Substitutions in a minibinder against the Hymenobacter tellurite resistance protein

The target was the tellurite resistance protein from Hymenobacter, or possibly one domain of it.

Target sequence: MGLFDKVFGGPAVQNNPFTEPREAFFAILYACMSADGSVDNEEINALVVLTQQKALFRGVSVLDLYRRIAPKVVSLGARKETVALAAPFVPQDLRATLFANCVDFAAADGIVGPAEQALLEQLAQALALDESESHTIIEVIIIKNKG

Starting binder sequence: MSEEKIKKAFEAVADFLESKGFDAEEEALEAMEKNGGDDETALLSFILQVIIHNNLDAEEIEELFEAIEEVESQ

Modelled complex:
């Protein structure tokens, strides 16, 4: 922990683009969806449907959410930096929910590649999830996504 | 968003892509036909498909949304 982290409440407080809880949640979903280097249109549609249906995003213009977040994620080079900056701002009662949705994208065909594994491990740690819980979530989602 | 604005937004996204040298009109028309042409979900998916599959940078993404917002304000 750096000296100035205590003064300013940590590196996530200063020029962090993801301090709004809904934006933090979405930014991590976006980063996790794009982790395997190949994103199909069905994964993109699933993300869109999720943002239209989750209670977290009610009352939010989904188009405006995309306008605010997509350039920020792209500017950071996306994945690990996005997770580190956004995870502290995800509401605690939604962290396991977010992790489950990220696993769902990474294991859409029941297989998790090395890049997805590394990002999901980082995410579980950044969200401070219990290791047993995160392993259970992965196992259940792999079972659900078979076929 | 009204069906008219959704259709105009599809056209704005396709026009933006062609202005950058990409051929997007066939994909925009196919997406419109597949879902009756006016589905907001289809528009939002198309926007993200454009951003991701063409590797748009932050400035290009901002330009895309400016074109869409211009249609919405009419």
């Amino acid at each position: 922990m750096g000296l100035f982290d205590k003064v300013f409440g940590g590196p996530a407080v200063q020029n962090n683009p993801f301090t709004e809880p809904r934006e933090a949640f979405f930014a991590i979903l976006y980063a996790c969806m794009s982790a395997d280097g190949s994103v199909d249109n069905e994964e993109i549609n699933a993300l869109v449907v999720l943002t239209q249906q989750k209670a977290l995003f009610r009352g939010v213009s989904v188009l405006d959410l995309y306008r605010r977040i997509a350039p920020k994620v792209v500017s950071l080079g996306a994945r690990k930096e996005t997770v580190a900056l956004a995870a502290p701002f995800v509401p605690q009662d939604l962290r396991a929910t977010l992790f489950a949705n990220c696993v769902d994208f990474a294991a859409a065909d029941g297989i998790v590649g090395p890049a997805e594994q590394a990002l999901l491990e980082q995410l579980a740690q950044a969200l401070a999830l219990d290791e047993s819980e995160s392993h259970t979530i992965i196992e259940v989602i792999i079972i659900k996504n078979k076929g | 968003m009204s069906e008219e604005k959704i259709k105009k937004a599809f056209e704005a996204v396709a026009d933006f892509l062609e202005s950058k040298g990409f051929d997007a009109e066939e994909e925009a028309l196919e997406a419109m036909e597949k879902n009756g042409g006016d589905d907001e979900t289809a528009l939002l998916s198309f926007i993200l498909q454009v951003i991701i599959h063409n590797n748009l940078d932050a400035e290009e993404i901002e330009e895309l949304f400016e074109a869409i917002e211009e249609v919405e304000s009419q």

All structures and binding outcomes described here were predicted computationally, and none was measured.

Variant 1 combined E40N, in binder helix 3, with F65Y, in helix 4, and was predicted to be tolerated. Position 40 only grazed target Q52 with either side chain. F65 had rested against target L63, Y66 and R67, whereas the tyrosine hydrogen-bonded to the backbone of L63 and R67 but left Y66. The polar gains may have offset the lost packing, and the starting design remained the baseline.

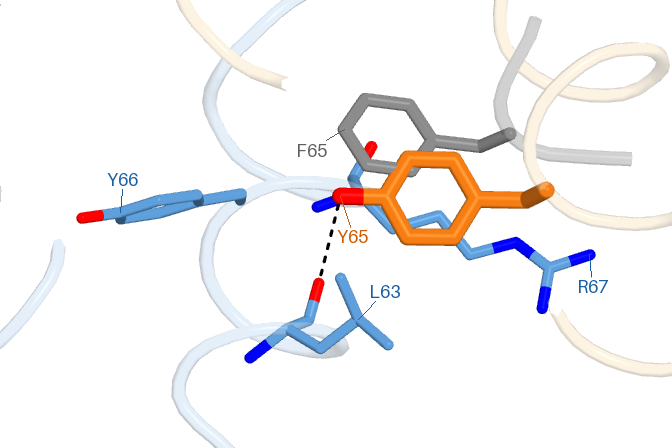
F65Y is shown with target L63, Y66 and R67, with the old side chain in gray, the new one in orange and target residues in blue. Dashes in these pictures mark polar contacts in a single prediction; the text follows the consensus of the predictions, so the two can differ.

Variant 2, with E62K and F65M in helix 4, was also expected to leave affinity about unchanged. The lysine gave up the contact of E62 with target P71. Methionine kept target L63 and R67 but not Y66, which picked up contacts from binder L44 and I47. A flexible hydrophobic residue thus seemed able to stand in for the ring, but neither substitution was kept.

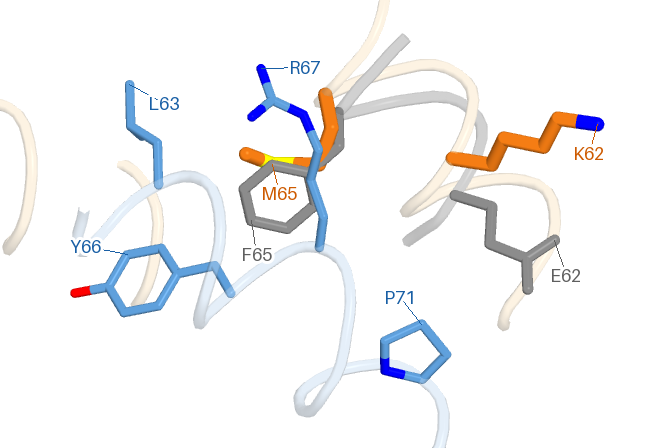
F65M and E62K are shown with target L63, Y66, R67 and P71.

In variant 3, L48E and H53Y in helix 3 were predicted to destabilize the complex. L48 had packed against target I44 and Y66; the glutamate left I44 and hydrogen-bonded to target Y30 and Y66. Y53 lost both the histidine's hydrogen bond to target N41 and its contact with I44. Placing a charge among hydrophobic residues and losing the histidine contacts were both plausible costs, and the pair was discarded.

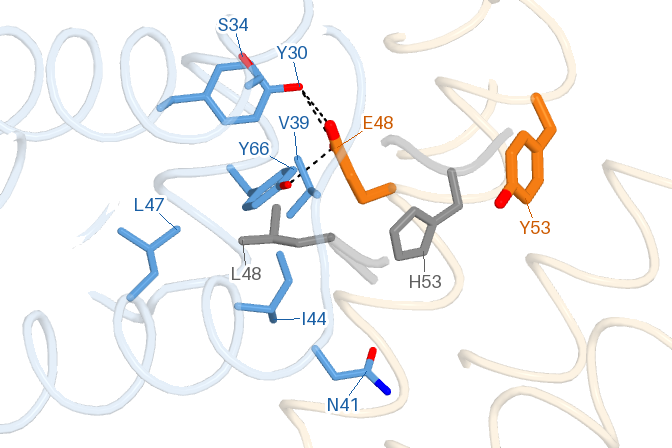
L48E and H53Y are shown with target residues including Y30, N41, I44 and Y66.

Variant 4 paired I51Y in helix 3 with I61V in helix 4 and was expected to reduce affinity. I51 had only skimmed target Y30 and A70, and the larger tyrosine packed against target Y66, which binder L44 ceased to contact. V61 lost the isoleucine's hold on target A70, P71 and V74. The ring may have disturbed the fit nearby, although the two effects could not be separated. The baseline stood.

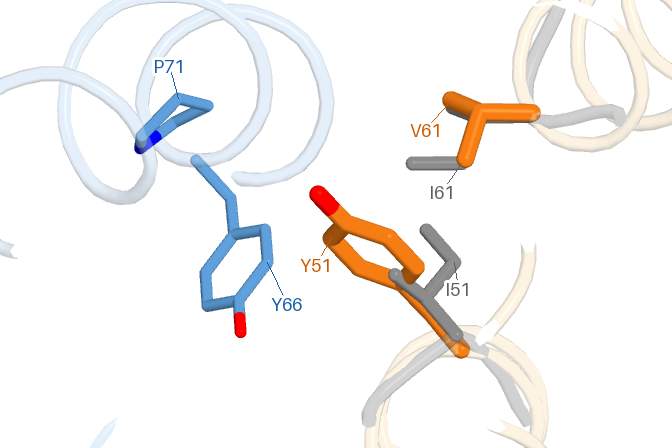
I51Y and I61V are shown with target Y66 and P71, with the old binder laid onto the new pose.

A58G, the only substitution in variant 5, was predicted to be neutral and was not adopted. Removing this methyl group from helix 4 left only a glancing contact with target P71, suggesting that the alanine's packing there contributed little.

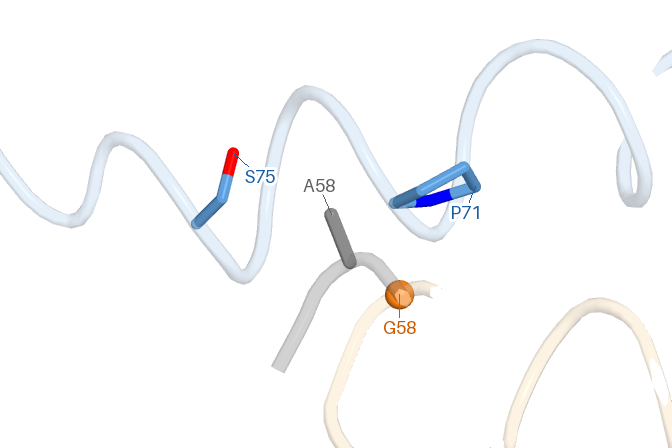
A58G is shown with target P71 and S75.

For variant 6, L48A and I52L in helix 3 were predicted to be damaging. Alanine scarcely reached target I44 and Y66, and L52 kept target Y30 and I44 but lost V39. New hydrogen bonds elsewhere, including one from binder E30 to target N41, apparently could not make up for the thinner hydrophobic packing. Both substitutions were dropped.

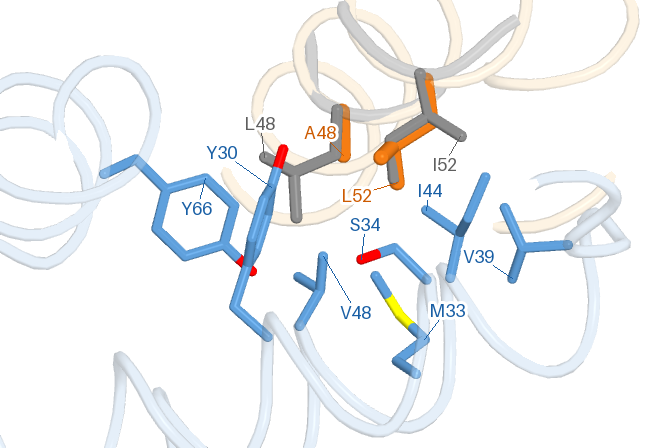
I52L and L48A are shown with target residues including Y30, V39, I44 and Y66.

Variant 7 carried I52R and the loop substitution D57N, with no appreciable change in expected affinity. The arginine left target I44 but lay against Y30, M33 and V39 and hydrogen-bonded to the target backbone at Y30 and S34. Its long aliphatic stem and polar tip probably compensated for the isoleucine. Position 57 stayed at the fringe of target V74, and the baseline was unchanged.

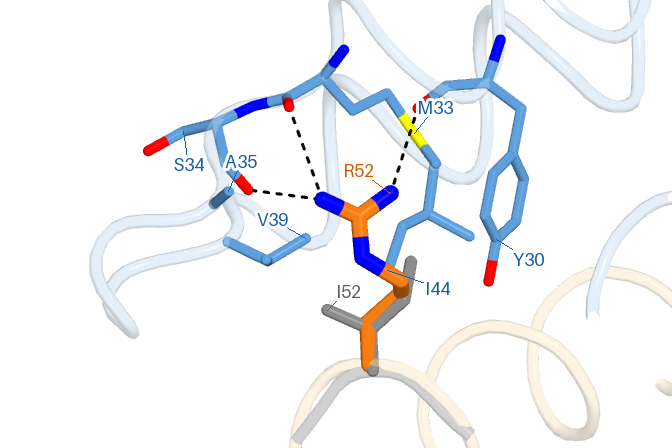
I52R is shown with target residues including Y30, M33, S34 and V39.

Variant 8 introduced N35A in helix 2, which was predicted to stabilize the complex. The asparagine had made no persistent target contact, and the alanine merely brushed target N45. Binder E30 gained a hydrogen bond to target N41, while binder S45 lost one to target N45. These contacts did not clearly explain the gain, though alanine's preference for helices may have helped. This variant became the baseline.

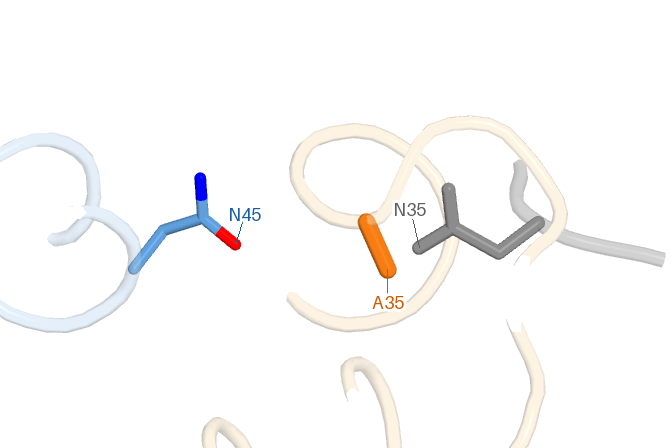
N35A is shown with target N45, with the old binder laid onto the new pose.

In variant 9, A35Y together with F65Y was expected to reduce affinity. Y35 found no stable partner, and Y65 again left target Y66 while bonding to the backbone of target L63. The pose shifted, and binder E30, K34 and L44 lost contacts with target N41, N45 and Q52, respectively. Since F65Y had been tolerated in variant 1, bulk at position 35 was the likelier cause, though it was not tested alone. Neither substitution was retained.

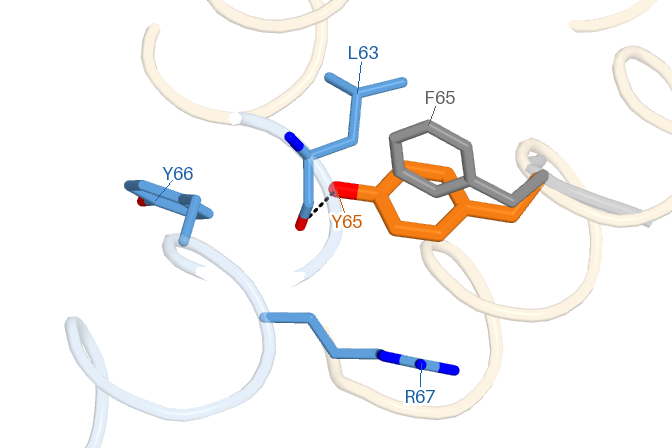
F65Y is shown with target L63, Y66 and R67, with the old binder laid onto the new pose.

Variant 10 made the single substitution E66D in helix 4, predicted to be tolerated. The aspartate formed a salt bridge with target R67, where the glutamate had lacked a regular partner. Exposed ion pairs often add little, which may explain the result, and the baseline was kept.

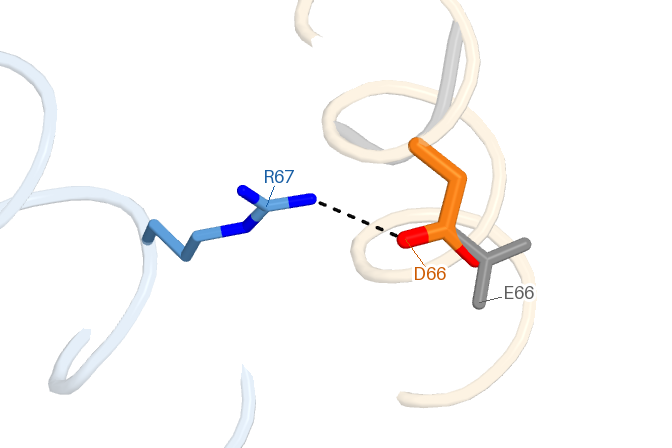
E66D is shown with target R67.

S45N in helix 3 and I61V, combined in variant 11, had little net effect on predicted stability. S45 had lain loosely beside target I44, N45 and V48. The longer asparagine hydrogen-bonded to the side chain and backbone of target N45 and packed against V48. V61 retained target A70 and P71 but fell short of V74. A gain and a loss may have cancelled, and the pair was not adopted.

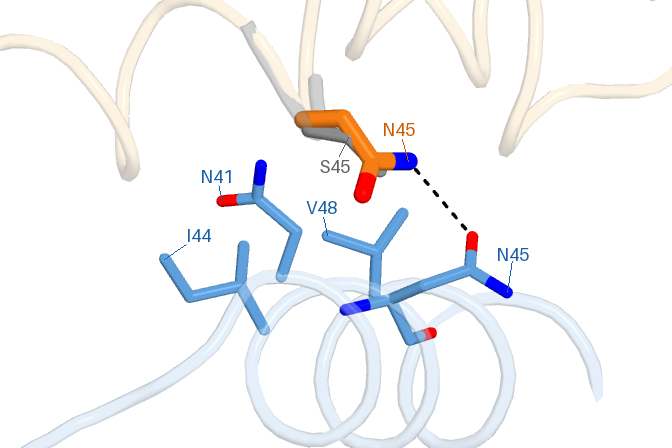
S45N is shown with target N41, I44, N45 and V48.

Variant 12, with L44I in helix 3 and I68V in helix 4, was predicted to destabilize the complex severely. L44 had nestled among target V48, Q52, V62, L63 and Y66. Isoleucine kept these contacts except Q52, and binder I52 lost target V39. Position 68 remained marginal to target L63. Such modest changes did not account for so large a penalty; a poor fit of the β-branched isoleucine or looser packing within the binder may have contributed. The variant was rejected.

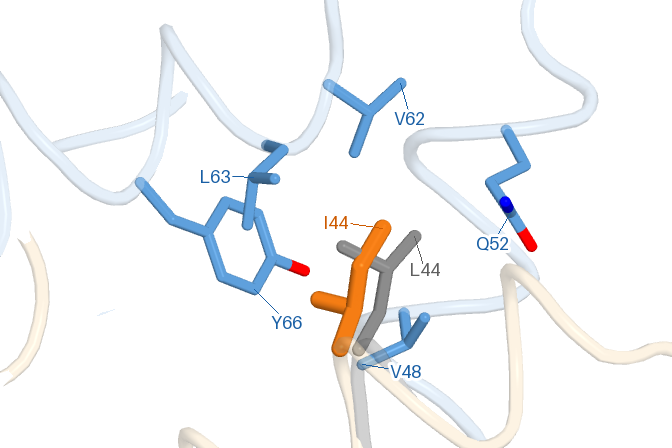
L44I is shown with target V48, Q52, V62, L63 and Y66.

Variant 13 joined S45N with D57E and was expected to enhance affinity. The asparagine again replaced loose serine contacts with hydrogen bonds to target N45 and packing against V48, this time with I61 intact. E57, like the aspartate, hardly reached target V74. The contacts pointed to S45N, although a contribution from D57E could not be excluded. Both entered the baseline.

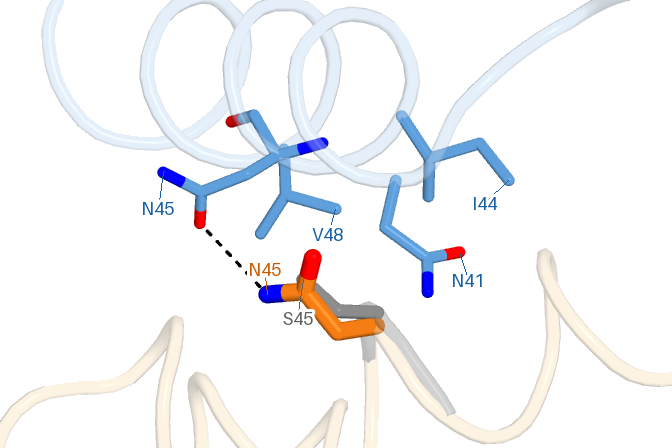
S45N is shown with target N41, I44, N45 and V48.

In variant 14, K34L in helix 2 and E66D were predicted to be advantageous. Leucine preserved the lysine's packing against target N41, E42 and N45 but gave up its salt bridge to E42. Binder E27 gained a hydrogen bond to target N41, while binder N45 lost its contacts with target V48 and the target backbone. Position 66 had no lasting contact before or after. As E66D alone had been neutral, K34L was the probable source, perhaps because leucine covered this surface with less flexibility. Both were carried forward.

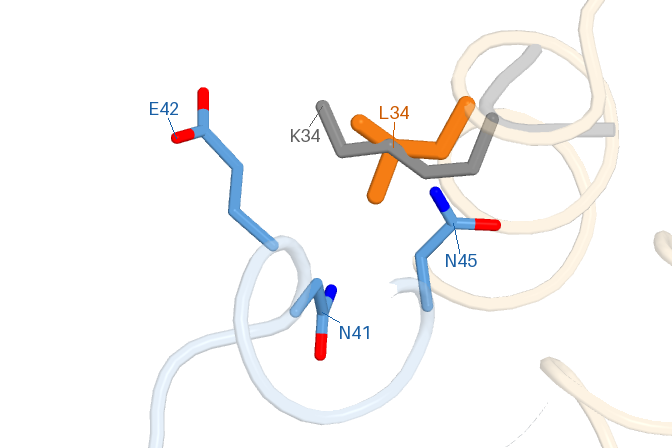
K34L is shown with target N41, E42 and N45.

Variant 15 combined N45V with I61L and was expected to reduce affinity sharply. Valine packed against target N45 and V48 but could not replace the asparagine's hydrogen bond, and L61 lost target V74. Binder H53 also lost its contacts with target N41 and I44, and binder I52 left target V39. The penalty may have reflected this wider loosening, and the baseline was retained.

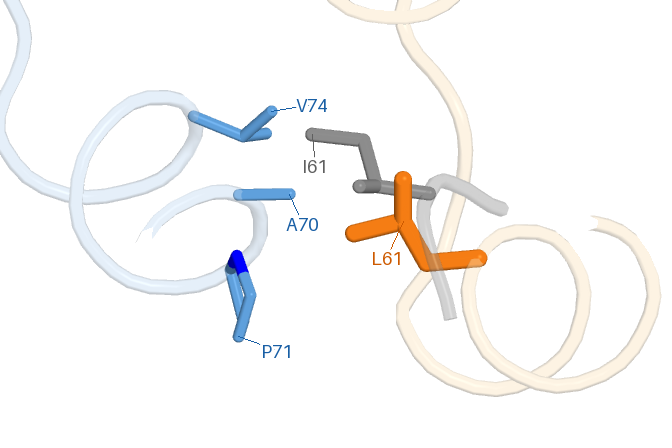
I61L is shown with target A70, P71 and V74.

Variant 16, with L56R in the loop and E72D in helix 4, was predicted to be damaging and was discarded. Position 56 only skirted target V74 with either residue, and D72 lost a faint contact with target L63. Binder I52 again lost target V39. The direct contacts explained little, so the cause may have lain within the binder.

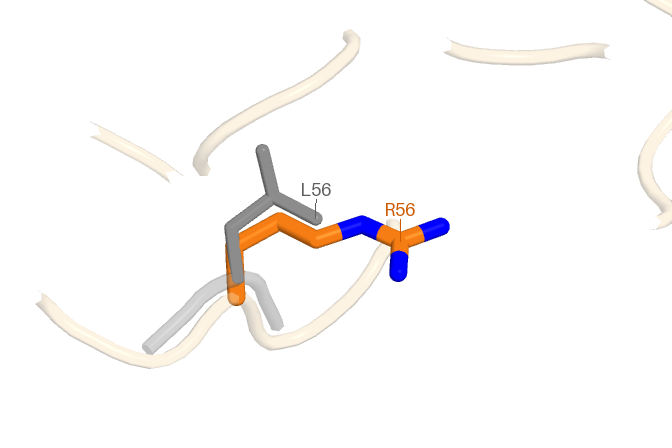
L56R is shown, with no target residue close enough to be drawn.

The best design was variant 14, which carried K34L, N35A, S45N, D57E and E66D. It was predicted to form a far more stable complex than the starting design, with a confidently modelled interface.

Final binder sequence: MSEEKIKKAFEAVADFLESKGFDAEEEALEAMELAGGDDETALLNFILQVIIHNNLEAEEIEELFDAIEEVESQ

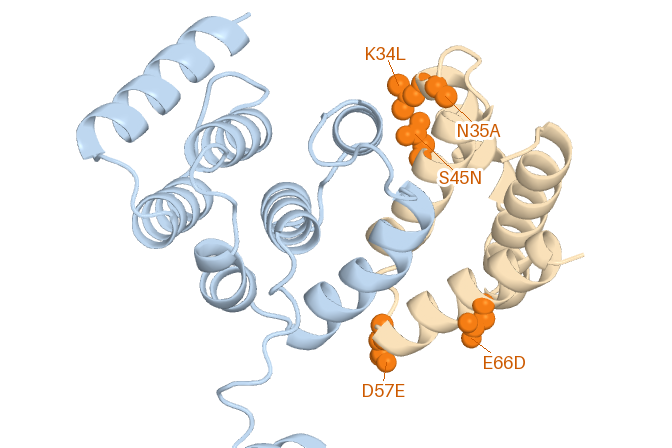
The final complex is shown with the target in pale blue, the binder in pale orange and the side chains that differ from the start as orange spheres.

Overall, the predictions favored a hydrophobic core left as it began: binder L44 among target V48, V62, L63 and Y66, L48 against target I44 and Y66, and I61 over target A70, P71 and V74. Binder I52, on target Y30, V39 and I44, and F65, on target L63, Y66 and R67, were more permissive, accepting long side chains that preserved much of the packing. Around this core, the preferred design offered hydrogen bonds from E27, E30 and H53 to target N41, from T41 to target Q52 and from asparagine at position 45 to target N45, with a salt bridge from E69 to target R67. The improvements came with substitutions at the periphery, most plausibly leucine at binder position 34, alanine at 35 and asparagine at 45.

The predictions argued against charge or a small residue at binder position 48, tyrosine at 35, 51 or 53, valine at 45, arginine at 56, and even isomeric replacement of L44 or I61, although each was tested only alongside another substitution. Extra hydrogen bonds or salt bridges did not by themselves ensure a gain in predicted affinity, particularly when hydrophobic packing was given up for them.